Scientist: How does a nanobody grip a small helical surface where greasy side chains lie between acidic and basic ones? The target is an acyl carrier protein from Pseudoalteromonas.

Target sequence: MKNKQIIKELILIQNPSVDLSNEADFSSSFAELGLDSIDVMTIVLKIKRELGIDINDEQLSKLGTVSELIEFLDNK

Starting nanobody: DVQLVESGGGLVQPGGSLRLSCAASESISSVSFMAWYRQGPGEQRELVAVIRKSGTGFYADSVKGRFTISRDNAKNMVYLLMSNLRPEDTAVYYCNRLDAEPWGQGTQVTVSS

The predicted pose of the binder on its target:
């Protein structure tokens, strides 16, 4: 996954308490990791800044986990 | 650069409602994310609501179901409708582009019996 490290970094900047030390954590929902919807919106903004990828509302509604987000970004 | 003028704050009783307004000095129609923040006494400024260019709003858990963010690009305005206000909502409220500077003076909201 070419974007895994960047996305992990963005999440930990947003909430340093998030635990992504295990591979199974990447399959947890954002809420289970402790990220509320405005945390996710801030991450979406930073993805646009860092990668130039704009994630619209329809696309975002289909991305429920960190691994799904990374996979989506890797296929761009 | 961009001047942001917040208004609509005041003193209200618990359970009351207020609508905050934010007037931007430049067009916000191309701005992807507009936001409301608040800062209580002795606290750090916290993000409470975000609105996308599409008009979709997102909220901190502490205000979800009670606050509604909206934008009127034609009037260059962002709004925060606050209902069922609680004493813990007491703060200076600021609008801005998400994760950006500078800040306006804010508008004081005080919820007290």
């Amino acid at each position: 996954m070419k974007n895994k490290q960047i996305i992990k970094e963005l999440i930990l900047i947003q909430n340093p308490s998030v635990d992504l030390s295990n591979e199974a954590d990447f399959s947890s929902s954002f809420a289970e990791l402790g990220l509320d919807s405005i945390d996710v919106m801030t991450i979406v903004l930073k993805i646009k800044r860092e990668l130039g990828i704009d994630i619209n509302d329809e696309q975002l509604s289909k991305l429920g986990t960190v691994s799904e987000l990374i996979e989506f970004l890797d296929n761009k | 650069d961009v001047q942001l003028v917040e208004s609509g704050g005041g003193l209200v009783q618990p359970g009351g409602s207020l609508r905050l307004s934010c007037a931007a000095s430049e067009s916000i129609s191309s701005v992807s994310f507009m936001a409301w923040y608040r800062q209580g006494p002795g606290e750090q400024r916290e993000l409470v609501a975000v609105i996308r260019k599409s008009g979709t709003g997102f909220y901190a858990d502490s205000v979800k179901g009670r606050f509604t963010i909206s934008r009127d690009n034609a009037k260059n305005m962002v709004y925060l409708l606050m209902s069922n206000l609680r004493p813990e909502d007491t703060a200076v409220y600021y609008c801005n582009r998400l994760d950006a500077e500078p800040w306006g003076q804010g508008t004081q909201v005080t919820v007290s019996s």

Colleague: It has to cover the hydrophobic patch while giving the charges around it suitable partners. These complexes are models, so the structures and binding outcomes are all predicted rather than measured. Numbering runs sequentially along each chain, not by an antibody scheme.

Scientist: What does Y59W do? The binder's Y59, in CDR2, hydrogen-bonds through its backbone to the target's S37.

Colleague: The mutant is predicted to bind more weakly. The backbone bond survives and the binder's D61 now touches the target's D36, but the binder's R52 loses its packing against the target's D57. The larger ring may disturb how the loop sits.

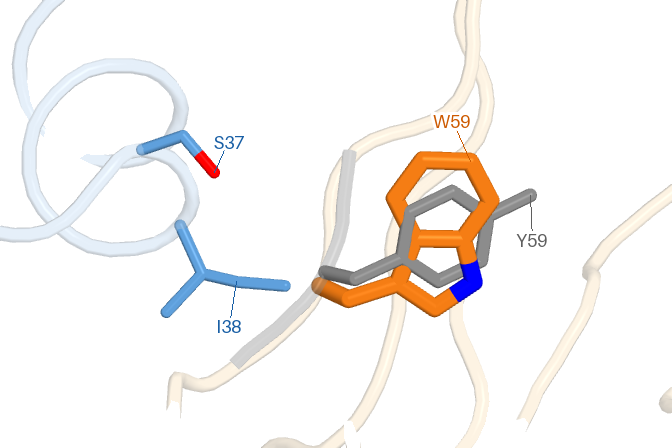
Y59W near the target's S37 and I38, with the old side chain gray, the new one orange and target residues blue. In every panel, a dashed line is a polar contact in that particular model; some don't hold up in repeat predictions, and the text doesn't count them.

Scientist: And F58V? This CDR2 phenylalanine rests against the target's S37 and M41.

Colleague: Predicted affinity decreases. Valine touches S37 and I38 but not M41, and the binder shifts: its S32 leaves the target's K48 for N56 and D57, while its F33 and V50 lose hydrophobic contacts. The ring probably helps set the orientation.

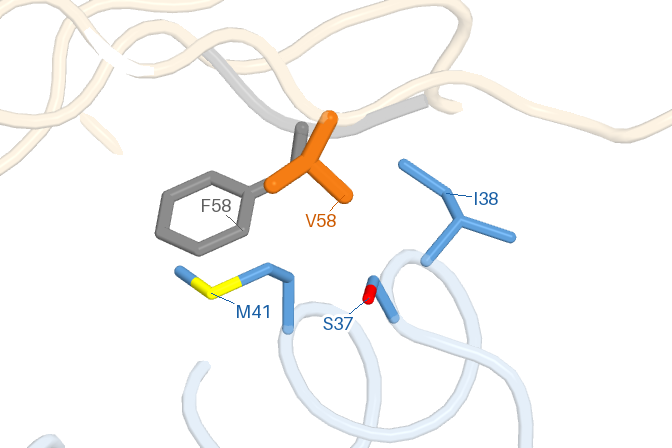
F58V with the target's S37, I38 and M41.

Scientist: In CDR3, L98 lies against the target's L45. What about L98V?

Colleague: It ranks worse, and the model cannot place the binder reliably. Valine may be too short to reach L45.

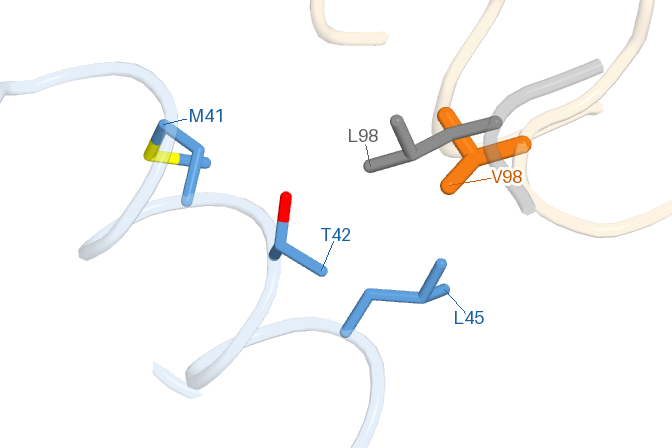
L98V beside the target's M41, T42 and L45.

Scientist: How does Y59A fare, at the residue whose backbone bonds to the target's S37?

Colleague: It outperforms the start in silico and becomes the best design so far. The backbone bond stays, the binder's F33 and V50 gain contact with the target's M41, and its A60 meets I38. Given the tryptophan result, less bulk here may let the neighbors settle closer.

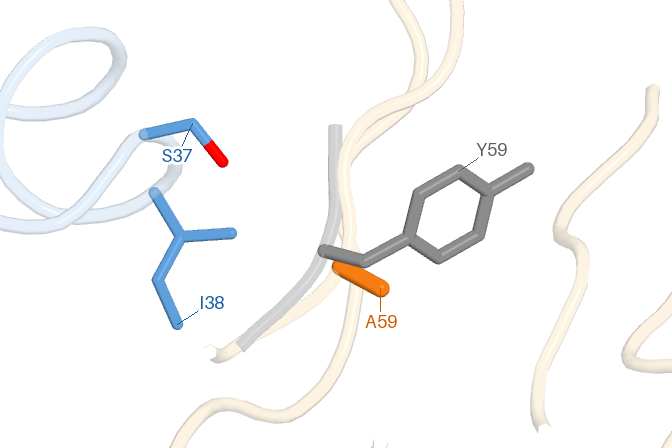
Y59A near the target's S37 and I38.

Scientist: With A59 carried forward, what about R52K? This CDR2 arginine touches the target's M41, N56 and D57, forms a salt bridge with D57 and hydrogen-bonds to the backbone of I55.

Colleague: Predicted affinity decreases sharply, and no dependable binding geometry emerges. Lysine keeps the charge, but probably cannot bond in several directions as arginine's flat guanidinium group does.

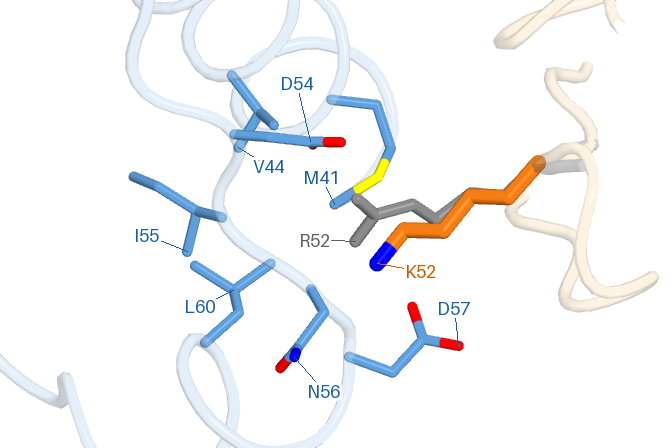
R52K laid onto the earlier pose, with the target's M41, I55, N56 and D57.

Scientist: Suppose R52L puts a hydrophobic side chain by the target's M41 and D57.

Colleague: That ranks far worse, with the placement again uncertain. Leucine can make neither the salt bridge nor the hydrogen bond, which likely explains it.

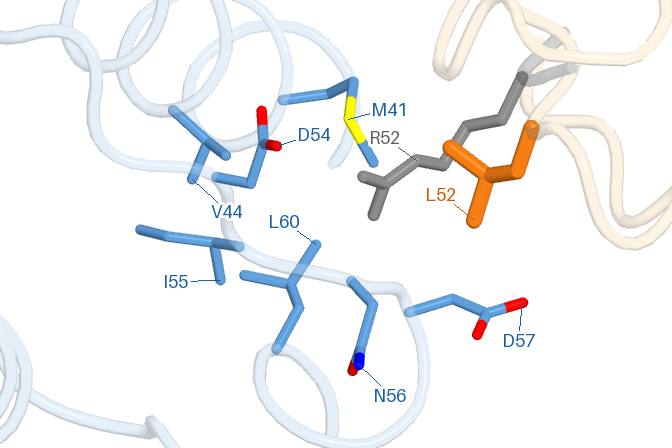
R52L among the target's M41, I55, N56 and D57.

Scientist: In CDR1, S32 hydrogen-bonds to the target's K48. What happens with S32R?

Colleague: It is predicted to be very harmful, and the modeled complex is unreliable. A long, positive side chain may crowd and repel the lysine.

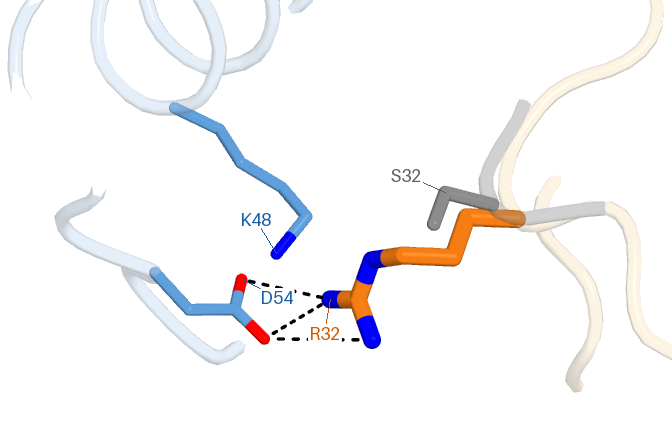
S32R with the target's K48 and D54.

Scientist: Could R52N offer a polar amide to the arginine's partners, the target's I55 and D57?

Colleague: The mutant is predicted to bind far more weakly, with no clear docking position. Asparagine can hydrogen-bond, but presumably lacks the reach and charge needed.

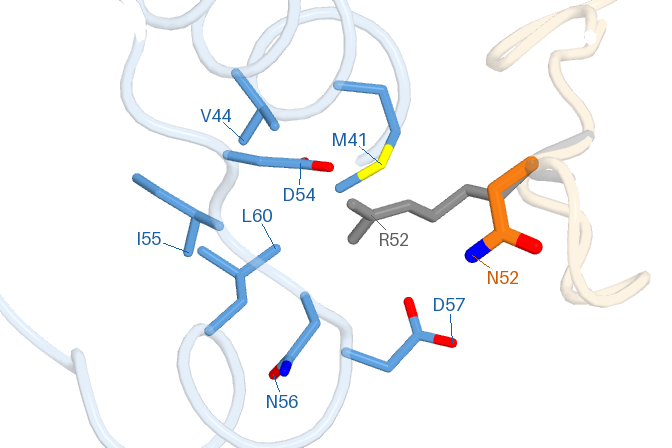
R52N overlaid on the earlier pose, near the target's I55, N56 and D57.

Scientist: And R52Y, which brings a ring and a hydroxyl toward the target's M41 and D57?

Colleague: It underperforms badly in silico, and its placement is unresolved. Taken together, these substitutions suggest that the position needs arginine's combination of length, charge and hydrogen-bond donors.

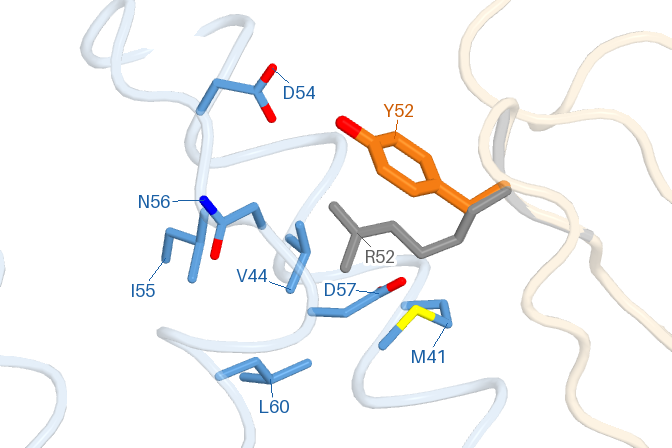
R52Y superimposed on the earlier pose, by the target's M41, I55 and D57.

Scientist: F33, in CDR1, now covers the target's M41, V44 and L45. What does F33L do?

Colleague: It ranks far worse, without a trustworthy pose. Leucine is hydrophobic too, but may not span the patch as a broad ring can.

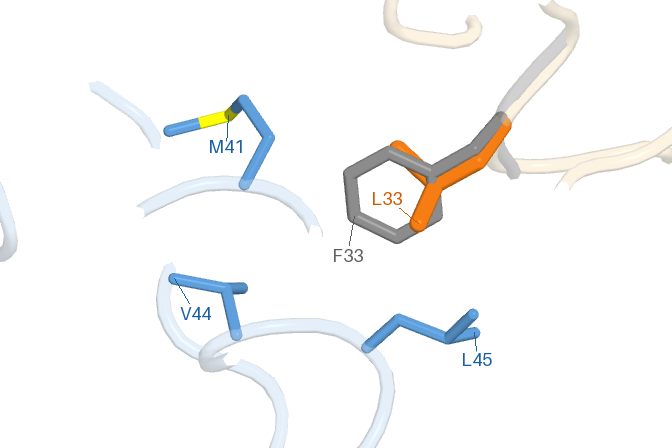
F33L laid onto the earlier pose, facing the target's M41, V44 and L45.

Scientist: What about S32L, replacing the serine that bonds to the target's K48?

Colleague: Predicted affinity decreases. Leucine only grazes K48, although the binder's L98 gains contact with the target's T42. As with arginine, losing the small hydroxyl partner for K48 is a plausible cost.

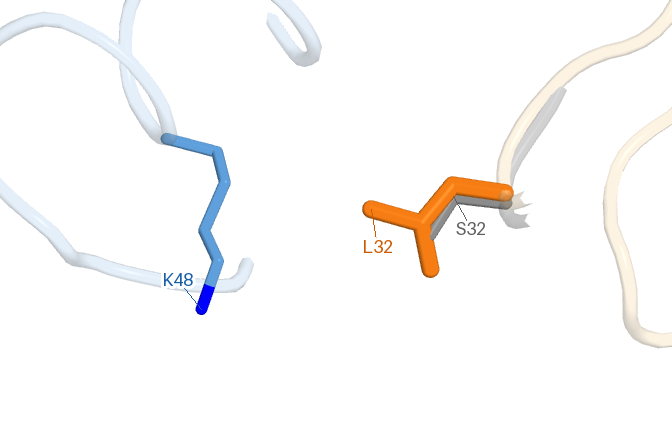
S32L next to the target's K48.

Scientist: How does F58M compare with the ring lying on the target's S37 and M41?

Colleague: It is predicted to bind much more weakly, and the model finds no convincing arrangement. A flexible chain may be a poor substitute for a rigid, flat face.

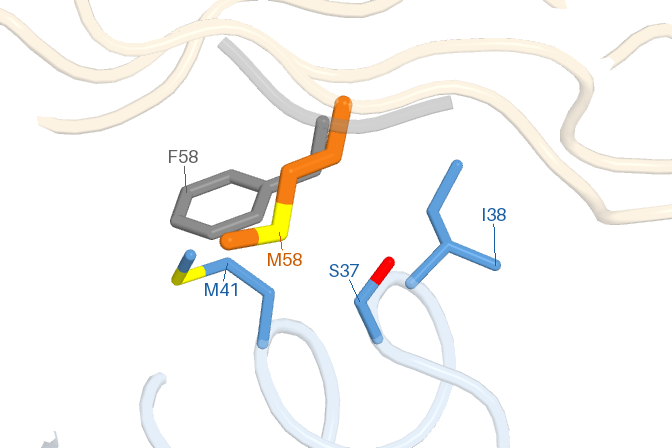
F58M with the target's S37, I38 and M41.

Scientist: The binder's S54, in CDR2, hydrogen-bonds to the target's D57. Would S54K suit that acid?

Colleague: The mutation is predicted to be very harmful, leaving the binding mode uncertain. Despite the complementary charge, lysine may be too long for a spot where serine already reaches, and it would sit near the binder's positive R52.

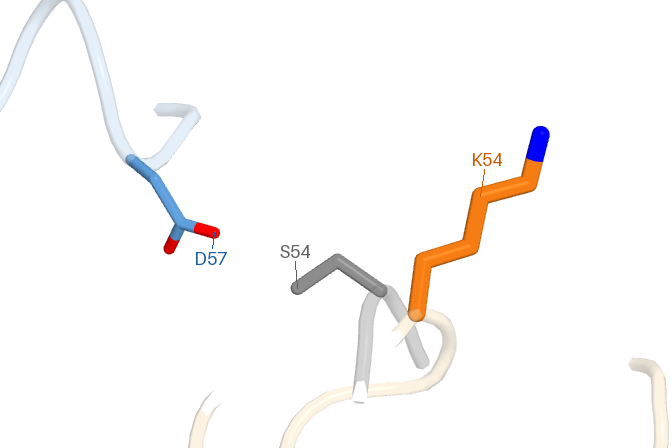
S54K overlaid on the earlier pose, beside the target's D57.

Scientist: And F58W, a larger aromatic over the target's S37 and M41?

Colleague: It ranks far worse, with no reliable complex to inspect. The double ring may not fit, so being aromatic seems insufficient.

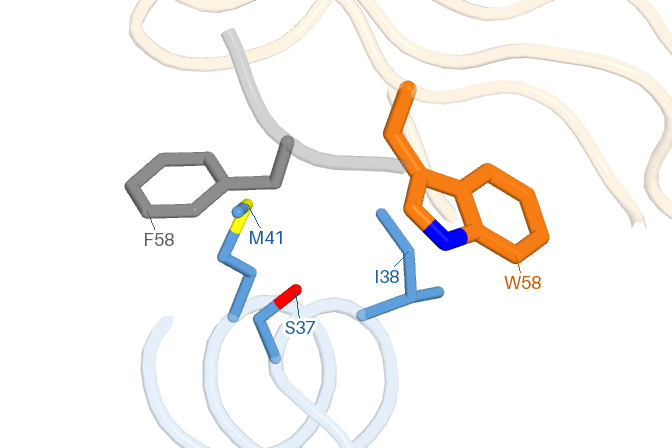
F58W by the target's S37, I38 and M41.

Scientist: V50, in CDR2, touches the target's I38 and M41. What comes of V50I?

Colleague: The mutant underperforms in silico. Isoleucine touches the same residues, so the contacts don't explain the drop.

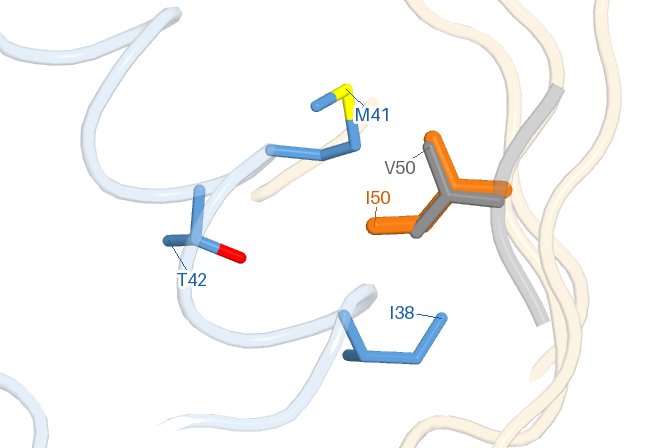
V50I with the target's I38, M41 and T42.

Scientist: What about F58Y, adding a hydroxyl to the ring against the target's S37 and M41?

Colleague: Predicted affinity increases, making this the best design so far. Tyrosine keeps those contacts and hydrogen-bonds to the target's D57. The binder's T56 also nestles against D57, though its F33 loses M41. The likely advantage is an added polar bond with the ring's shape preserved.

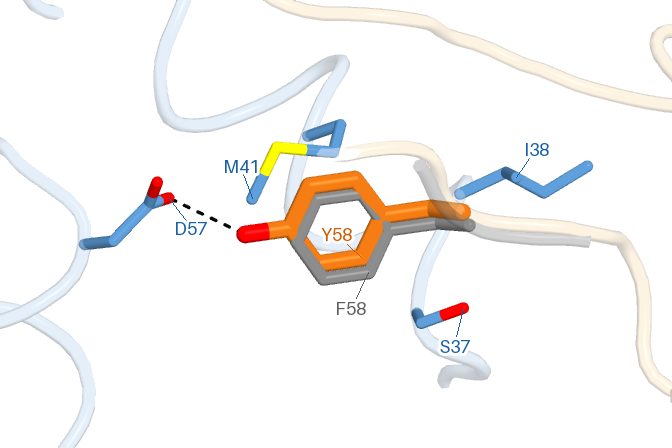
F58Y with the target's S37, M41 and D57.

Scientist: From the design carrying A59 and Y58, what does Y58R do? The tyrosine touches the target's S37 and M41 and bonds to D57.

Colleague: It is predicted to bind far more weakly. Arginine still touches S37 and M41 but makes no bond to D57. The binder's F33 and L98 gain contacts, yet its A59 loses the backbone bond to S37, and its D61 and D99 lose packing against the target's D36 and R49. A nearby acid apparently does not make a positive charge a substitute for the ring.

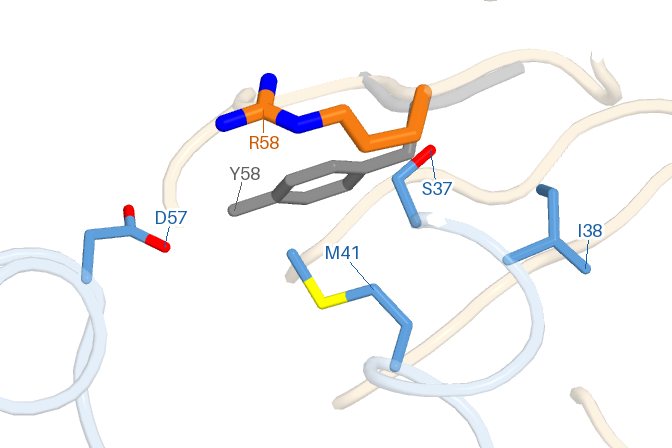
Y58R near the target's S37, M41 and D57.

Scientist: And F33V, where the binder's ring now lies on the target's V44 and L45?

Colleague: It underperforms by a wide margin in silico. Valine reaches only L45. The binder also loses the hydrogen bonds from its S32 to K48 and from its D99 backbone to R49, along with its A60 contact with I38. As with leucine, a smaller side chain probably leaves the patch underfilled.

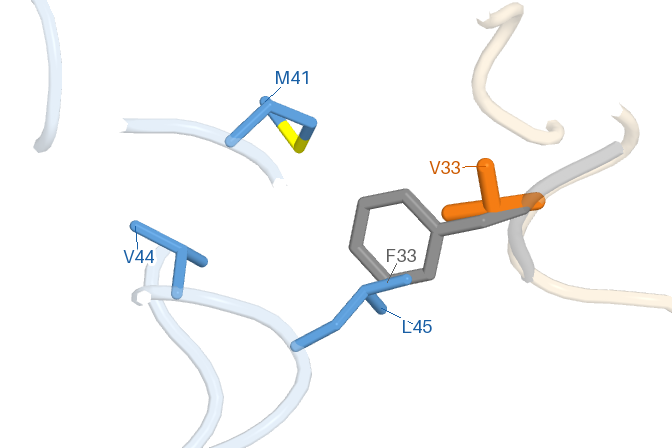
F33V facing the target's M41, V44 and L45.

Scientist: Which design comes out best overall?

Colleague: The one with Y59A and F58Y. It ranks far better than the start, and its predicted interface is moderately confident.

Final nanobody: DVQLVESGGGLVQPGGSLRLSCAASESISSVSFMAWYRQGPGEQRELVAVIRKSGTGYAADSVKGRFTISRDNAKNMVYLLMSNLRPEDTAVYYCNRLDAEPWGQGTQVTVSS

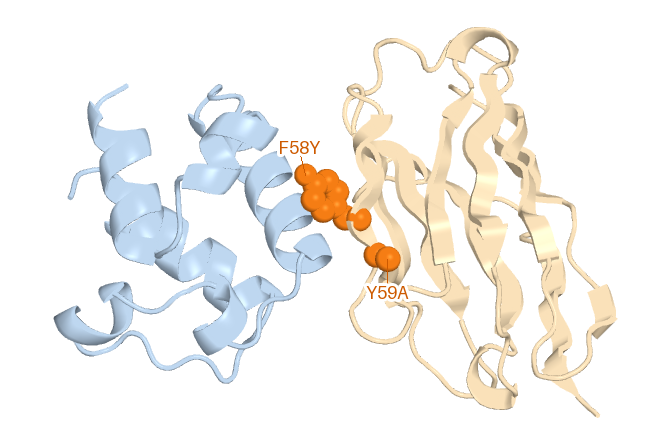
The final complex, with the target pale blue, the binder pale orange and the changed side chains as orange spheres.

Scientist: So what does this target want from a binder?

Colleague: The predictions favor well-fitted hydrophobic cover with precise polar contacts around it. On the binder, that means phenylalanine at 33 over the target's V44 and L45, leucine at 98 against L45, and valine at 50 against I38 and M41.

The target's D57 is the polar hub, met by the binder's R52, S54, T56 and Y58. R52 also reaches the target's D54 and the I55 backbone, while Y58 lays its ring on S37 and M41. At the edges, the binder's S32 pairs with K48 and its D99 with R49, though D99 is untested by mutation. Position 59 bonds through its backbone and does best with a small side chain.

The predictions argue against replacing R52, shrinking 33 or 98, enlarging 50 or 59, or straying from a single aromatic ring at 58. They also disfavor long side chains in place of the serines at 32 and 54, even when the charge looks complementary.